Fitting a minibinder to an AbiEii toxin family protein

A phenylalanine stands out on this target, at the end of a short helix beside a long, largely nonpolar loop. The protein is a nucleotidyl transferase of the AbiEii/AbiGii toxin family, from Acidimicrobiia, and a 72-residue helical minibinder meets it with its second and third helices. All structures and outcomes here come from computer predictions of that interface, not from measurements.

Target: MTADGSDGFDPDLILAVLDAHGVEYLLVGGIAARAYGAQRRTADVDCVPNTTIENLERVSAALRDLKARLRVGGMTDEEARQLPVQLNAATLAAFGSSTWMTDAGPLDLLVELRDRAGGRHTYNDLVGRAVRYEVGDLTVVLASLDDIIASKEFAGREKDRDGLPELMQLQQRLHDDGSP

Starting binder: NDLKEEYRKLMGELEKKADEDIEKAFELMPEIFYLLNESIEEYGDEEAKKQLFKFNKIYNKLEARKRREEEQ

Structure prediction before any mutation:
């Protein structure tokens, strides 16, 4: 039987640590889609945090507990370790969106989602449409399925387009059910 | 690639603003970071890797200067 590094992805641990630090964030991307019922697999956690300095301090503390290292696609771990990165709120603010490898797997911090027209939607723009969802003992806040779909339509990458049909079916079912 | 021209221009502006206007320097940084990461991810851009190292050194310098100014 093969065993590989995929055993290291523990999104529930990532969410629990964010919650334990009181981080204000919206869950987006594939994990949020799975909460809506999507079957498509995902290998990272994507979130849109509130970018106030106070909240970024909480994000940085959570990242330190998860032993986060800056992740840059196309760099080896050895190359990335040479970067003189200090993990604190000021660094997160200066980077904007960033990707981290944690002991529980990859975590992406996004400062915004784009709508179909390319309009920028931050935490404050998205939170009023967000949906509360129960994951075990945690309550997480999901970006709306509409906002997730619009973001993938804007991005237009092959992987985003490939996942859209399932999301649109989920969207239609939620609309038809009238939302309990 | 097209990203090279963009980040080279913005890195030059960052280096200039770092000496002149710390607020403007910080405002440039998220777009620069995005462009460098995209070029590395899309093309394996070795120049962008070196620029990302420089970017982080400039950030550390600016942060240290801002902290000193707040103490005075």
């Amino acid at each position: 039987m093969t065993a590989d590094g995929s055993d290291g992805f523990d999104p529930d641990l990532i969410l629990a640590v964010l919650d334990a630090h009181g981080v204000e964030y919206l869950l987006v991307g594939g994990i949020a889609a799975r909460a809506y019922g999507a079957q498509r697999r995902t290998a990272d956690v994507d979130c849109v945090p509130n970018t106030t300095i106070e909240n970024l301090e909480r994000v940085s503390a959570a990242l330190r507990d998860l032993k986060a290292r800056l992740r840059v696609g196309g760099m080896t771990d050895e190359e990335a370790r040479q970067l003189p990165v200090q993990l604190n709120a000021a660094t997160l603010a200066a980077f904007g969106s960033s990707t981290w490898m944690t002991d529980a797997g990859p975590l992406d911090l996004l400062v915004e989602l784009r709508d179909r027209a390319g309009g920028r939607h931050t935490y404050n723009d998205l939170v009023g449409r967000a949906v509360r969802y129960e994951v075990g003992d945690l309550t997480v806040v999901l970006a709306s399925l509409d906002d997730i779909i619009a973001s993938k339509e804007f991005a237009g990458r092959e992987k985003d387009r490939d996942g859209l049909p399932e999301l649109m079916q989920l969207q239609q079912r939620l609309h038809d059910d009238g939302s309990p | 690639n097209d990203l090279k021209e963009e980040y080279r221009k913005l890195m030059g502006e960052l280096e200039k603003k770092a000496d002149e206007d710390i607020e403007k320097a910080f405002e440039l940084m998220p777009e620069i970071f995005y462009l460098l990461n995209e070029s590395i991810e899309e093309y394996g851009d070795e120049e962008a890797k070196k620029q990302l190292f420089k970017f982080n050194k400039i950030y550390n310098k600016l942060e240290a200067r801002k902290r000193r100014e707040e103490e005075q």

Each step makes one or two swaps in the parent, the best binder so far.

Assume Pro30→Val + Ile40→Ser are introduced. Does predicted binding drop? Prediction: yes, sharply. In the parent, Ile40 rests against the target's Val72, Gly74 and Met75, while Pro30 only grazes the stretch around its Phe95. The variant cannot be placed reliably. Losing isoleucine's greasy surface is a plausible cause, but the two swaps cannot be separated.

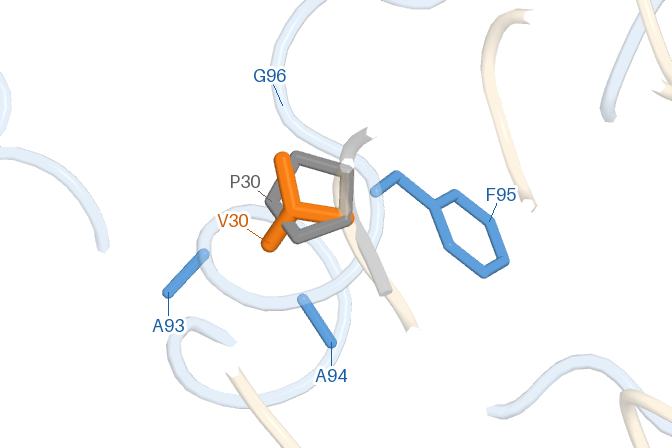
Pro30→Val overlaid on the parent's pose near target Ala94 and Phe95, with the old side chain gray, the new one orange and target residues blue. Each close-up shows one of several predicted models, with close polar atoms joined by dashes; the discussion ignores those that don't recur across predictions.

Up, down or flat: binding after Phe33→Tyr? Prediction: down. The binder's Phe33 nestles against target Leu70, Phe95 and Ser98. Tyrosine leaves the binding position uncertain, perhaps because its hydroxyl is hard to accommodate in this mostly nonpolar spot.

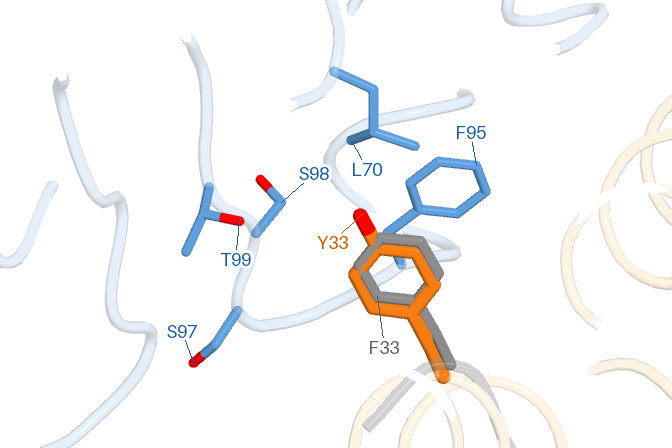
Phe33→Tyr beside target Leu70, Phe95 and Ser98.

Weaker or stronger: the binder with Phe55→Leu? Prediction: weaker. Phe55 meets the target's Phe95, one aromatic residue against another. Leucine yields no dependable complex, suggesting that a smaller hydrophobic group cannot stand in for the ring.

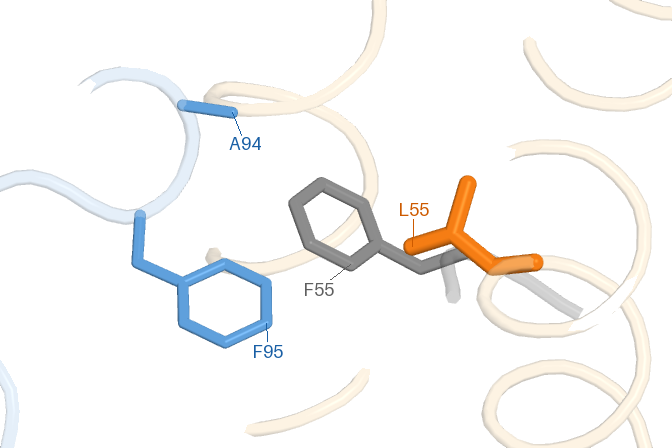
Phe55→Leu beside target Ala94 and Phe95.

Does Phe33→Arg strengthen or weaken binding? Prediction: it weakens it. A flexible, charged chain replaces the ring lying against target Leu70 and Phe95, and no clear docking emerges. Together with tyrosine, this suggests that the position prefers a purely nonpolar side chain.

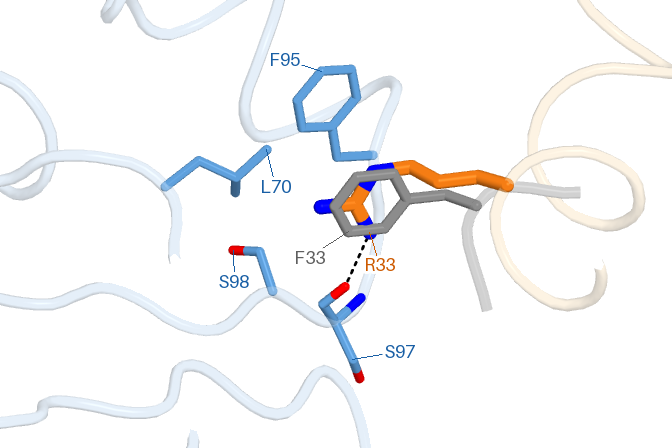
Phe33→Arg near target Leu70, Phe95 and Ser98.

How does Leu52→Tyr rate as a change to binding? Prediction: harmful, most likely. Leu52 sits against the target's Val72 and Leu83, an all-aliphatic contact. The variant's placement is unresolved, and tyrosine may be too bulky or too polar here.

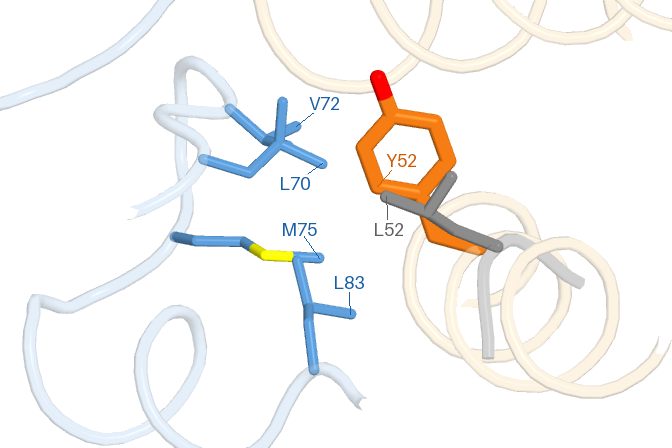
Leu52→Tyr among target Val72, Met75 and Leu83.

Suppose we make Asn56→Lys. Does predicted binding fall? Prediction: yes, by a lot. Asn56 touches target Pro84, and with lysine the model finds no convincing fit. A long, charged side chain probably sits poorly among the nonpolar residues nearby.

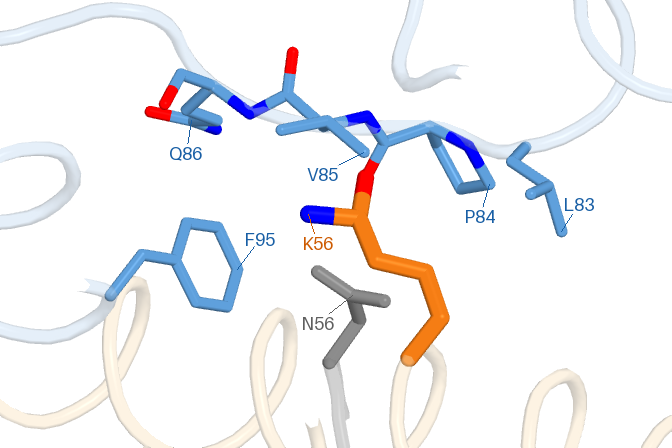
Asn56→Lys near target Leu83, Pro84, Val85 and Phe95.

Up, down or flat after Leu52→Lys + Glu63→Tyr? Prediction: binding goes far down. Leu52 contacts target Val72 and Leu83, whereas Glu63 only brushes its Ala90. The variant has no trustworthy pose. Burying lysine's charge could be costly, though this pair cannot assign the blame.

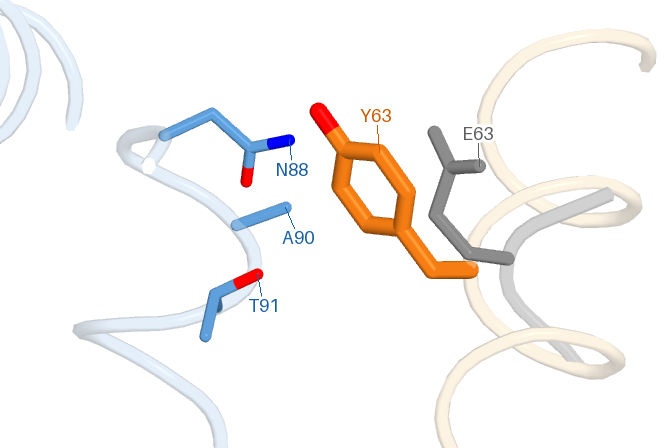
Glu63→Tyr overlaid on the parent's pose near target Asn88, Ala90 and Thr91.

Is the binder weaker or stronger with Asn37→Ile? Prediction: weaker. Asn37 leans on the target's Val72, which looks like a natural partner for isoleucine. Yet the complex becomes uncertain, and the contacts do not say why.

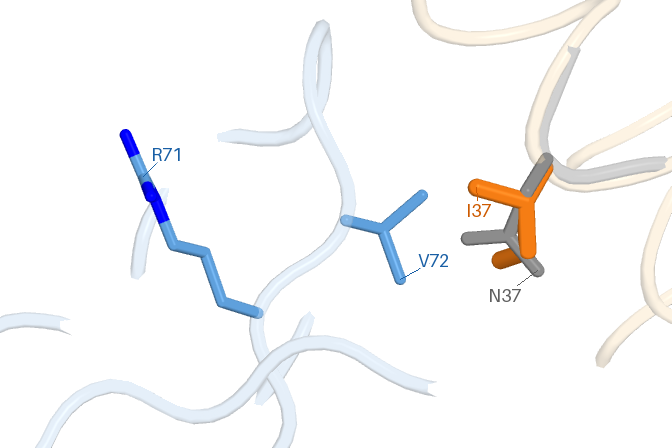
Asn37→Ile overlaid on the parent's pose beside target Arg71 and Val72.

Would Met29→Trp strengthen or weaken binding? Prediction: it would weaken it. Met29 lies on the target's Ala94. With tryptophan there is no settled arrangement, possibly because a large, rigid ring cannot adapt to the helix surface as methionine does.

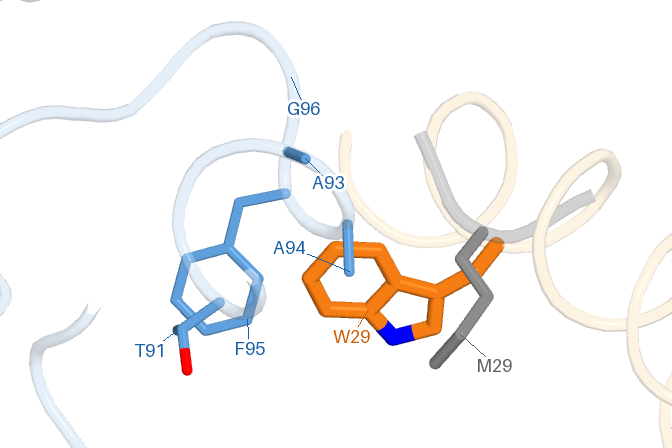
Met29→Trp overlaid on the parent's pose near target Thr91, Ala94 and Phe95.

What is the verdict on Asn37→Ala? Prediction: probably harmful to binding. Trimming the side chain that meets target Val72 also leaves the pose in doubt. Both a larger and a smaller nonpolar residue lose out, so asparagine's polarity may matter. The parent is still the starting design.

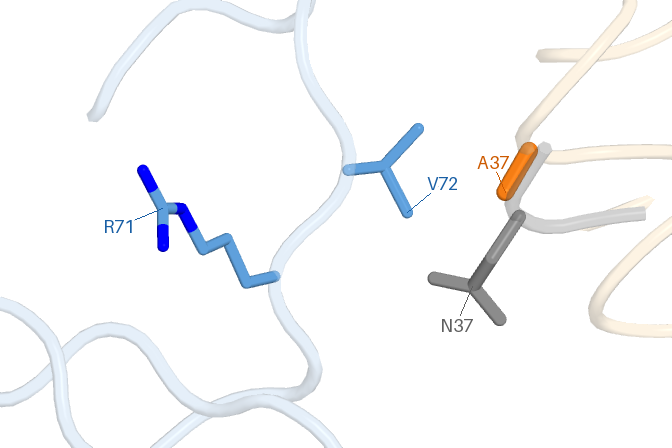
Asn37→Ala beside target Arg71 and Val72.

Assume Asn56→His is introduced. Does predicted binding drop? Prediction: no, it rises greatly. Where asparagine reaches only target Pro84, histidine also meets Leu83, Val85 and Phe95. Its compact, often neutral ring seems to suit this nonpolar patch better than a small amide or a charged lysine. Elsewhere, the binder's Tyr59 gains a hydrogen bond to the backbone of target Ala90, its Asn60 picks up target Gln86, and its Asn37 lets go of target Val72. This variant becomes the parent.

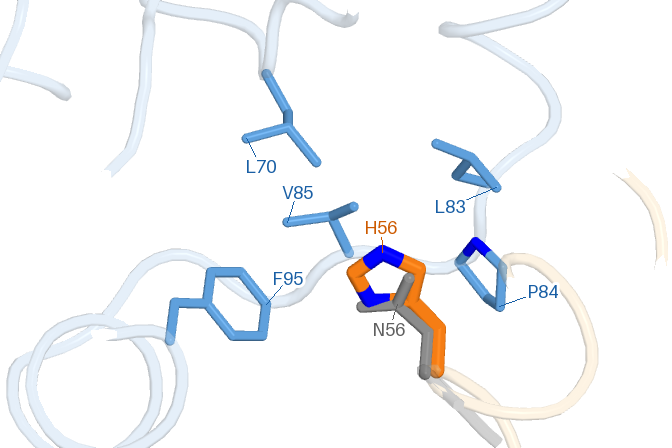
Asn56→His among target Leu83, Pro84, Val85 and Phe95.

Up, down or flat: binding after Ile40→Gln? Prediction: steeply down. Isoleucine covers target Val72, Gly74 and Met75, while the glutamine variant cannot be positioned with confidence. A polar amide is likely a poor match for that surface.

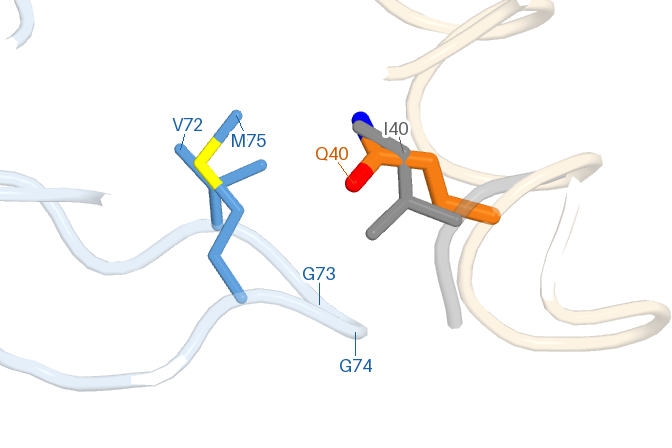
Ile40→Gln against the target loop from Val72 to Met75.

Weaker or stronger with Glu41→Lys? Prediction: neither, so the parent stays. Both residues touch the target's Gly73 and form a backbone-to-backbone hydrogen bond with it. That bond needs no particular side chain, which may be why reversing the charge matters so little.

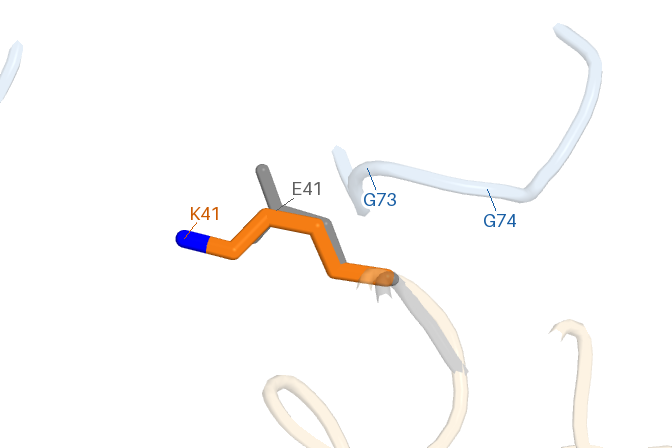
Glu41→Lys beside target Gly73 and Gly74.

Does Asp2→Pro + Glu71→Ala in the binder strengthen or weaken binding? Prediction: the pair strengthens it, and both swaps join the parent. Neither position makes lasting contact with the target, before or after, so contacts do not explain the gain. An effect on the binder's own fold or charge is possible, and neither swap can be credited alone.

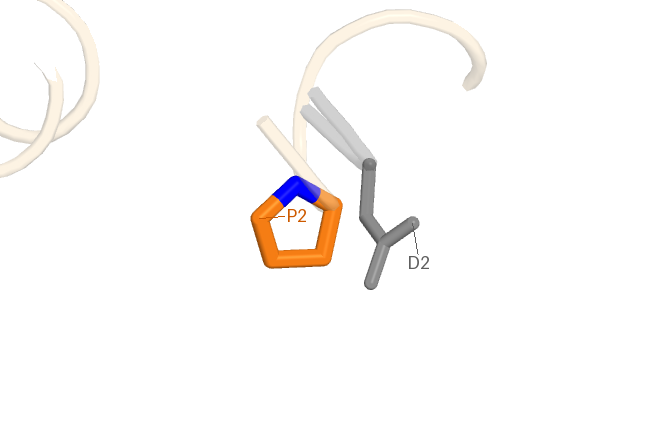
Asp2→Pro, with no target residue close enough to draw.

How does Ile40→Lys rate? Prediction: very harmful to binding, most likely. Ile40's snug contact with target Val72, Gly74 and Met75 gives way to an ill-defined complex. Serine (in a pair), glutamine and lysine all fare badly, pointing to a need for a hydrophobic side chain here.

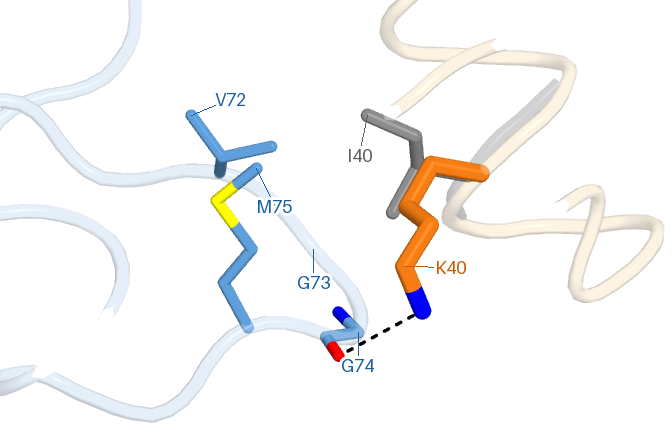
Ile40→Lys near target Val72, Gly74 and Met75.

Suppose His56→Val goes in. Does predicted binding fall? Prediction: no, it climbs substantially, and the swap is kept. In this parent, histidine touches target Leu83, Pro84 and Phe95. Valine settles against Pro84 and Val85, and the binder's Asn60 loses its contact with target Gln86. Since a smaller residue wins, a compact, nonpolar fit seems to count for more than reach.

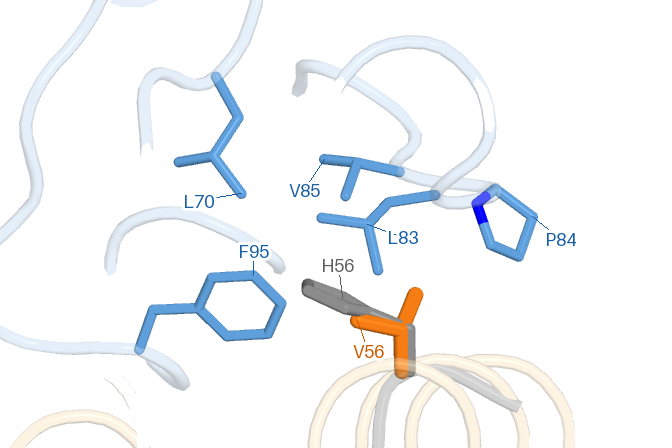
His56→Val among target Leu83, Pro84, Val85 and Phe95.

The best design overall carries Asp2→Pro + Asn56→Val + Glu71→Ala. It has a confidently modelled interface and is predicted to bind far better than the starting design.

Final binder: NPLKEEYRKLMGELEKKADEDIEKAFELMPEIFYLLNESIEEYGDEEAKKQLFKFVKIYNKLEARKRREEAQ

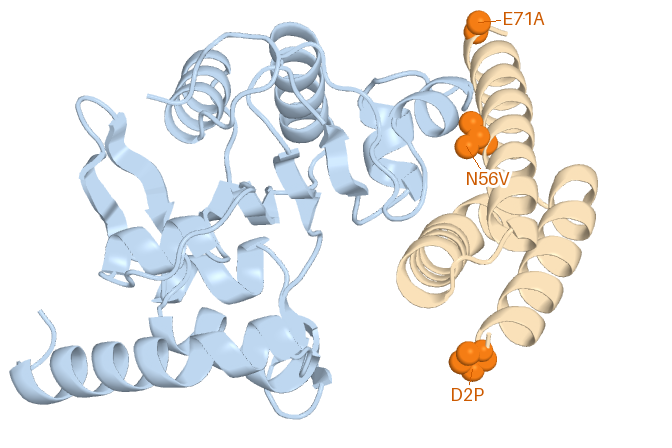
The final complex, with the target pale blue, the binder pale orange and side chains that differ from the start as orange spheres.

What does this target want? The predictions favor a hydrophobic binder face. Phe33 and Phe55 meet the target's Phe95, while Ile40 and Leu52 cover its Val72, Met75 and Leu83, and flexible Met29 rests on its Ala94. Position 56 does best with a compact nonpolar side chain, valine among those tried, against target Pro84 and Val85.

Polar contacts complete the modelled interface. The binder's Lys49 forms a salt bridge with target Glu79, Tyr59 hydrogen-bonds to target Thr91 and the Ala90 backbone, and Asn60 bonds to the backbone of target Pro84, though none of these three is varied. Position 41 meets target Gly73 through its backbone and accepts either charge.

The predictions argue against polar or charged side chains at binder positions 33 and 40, lysine at 56, larger aromatics at 29 and 52, and trading the ring at 55 for leucine. They also favor keeping Asn37 over isoleucine or alanine, although it makes no steady target contact in the final design.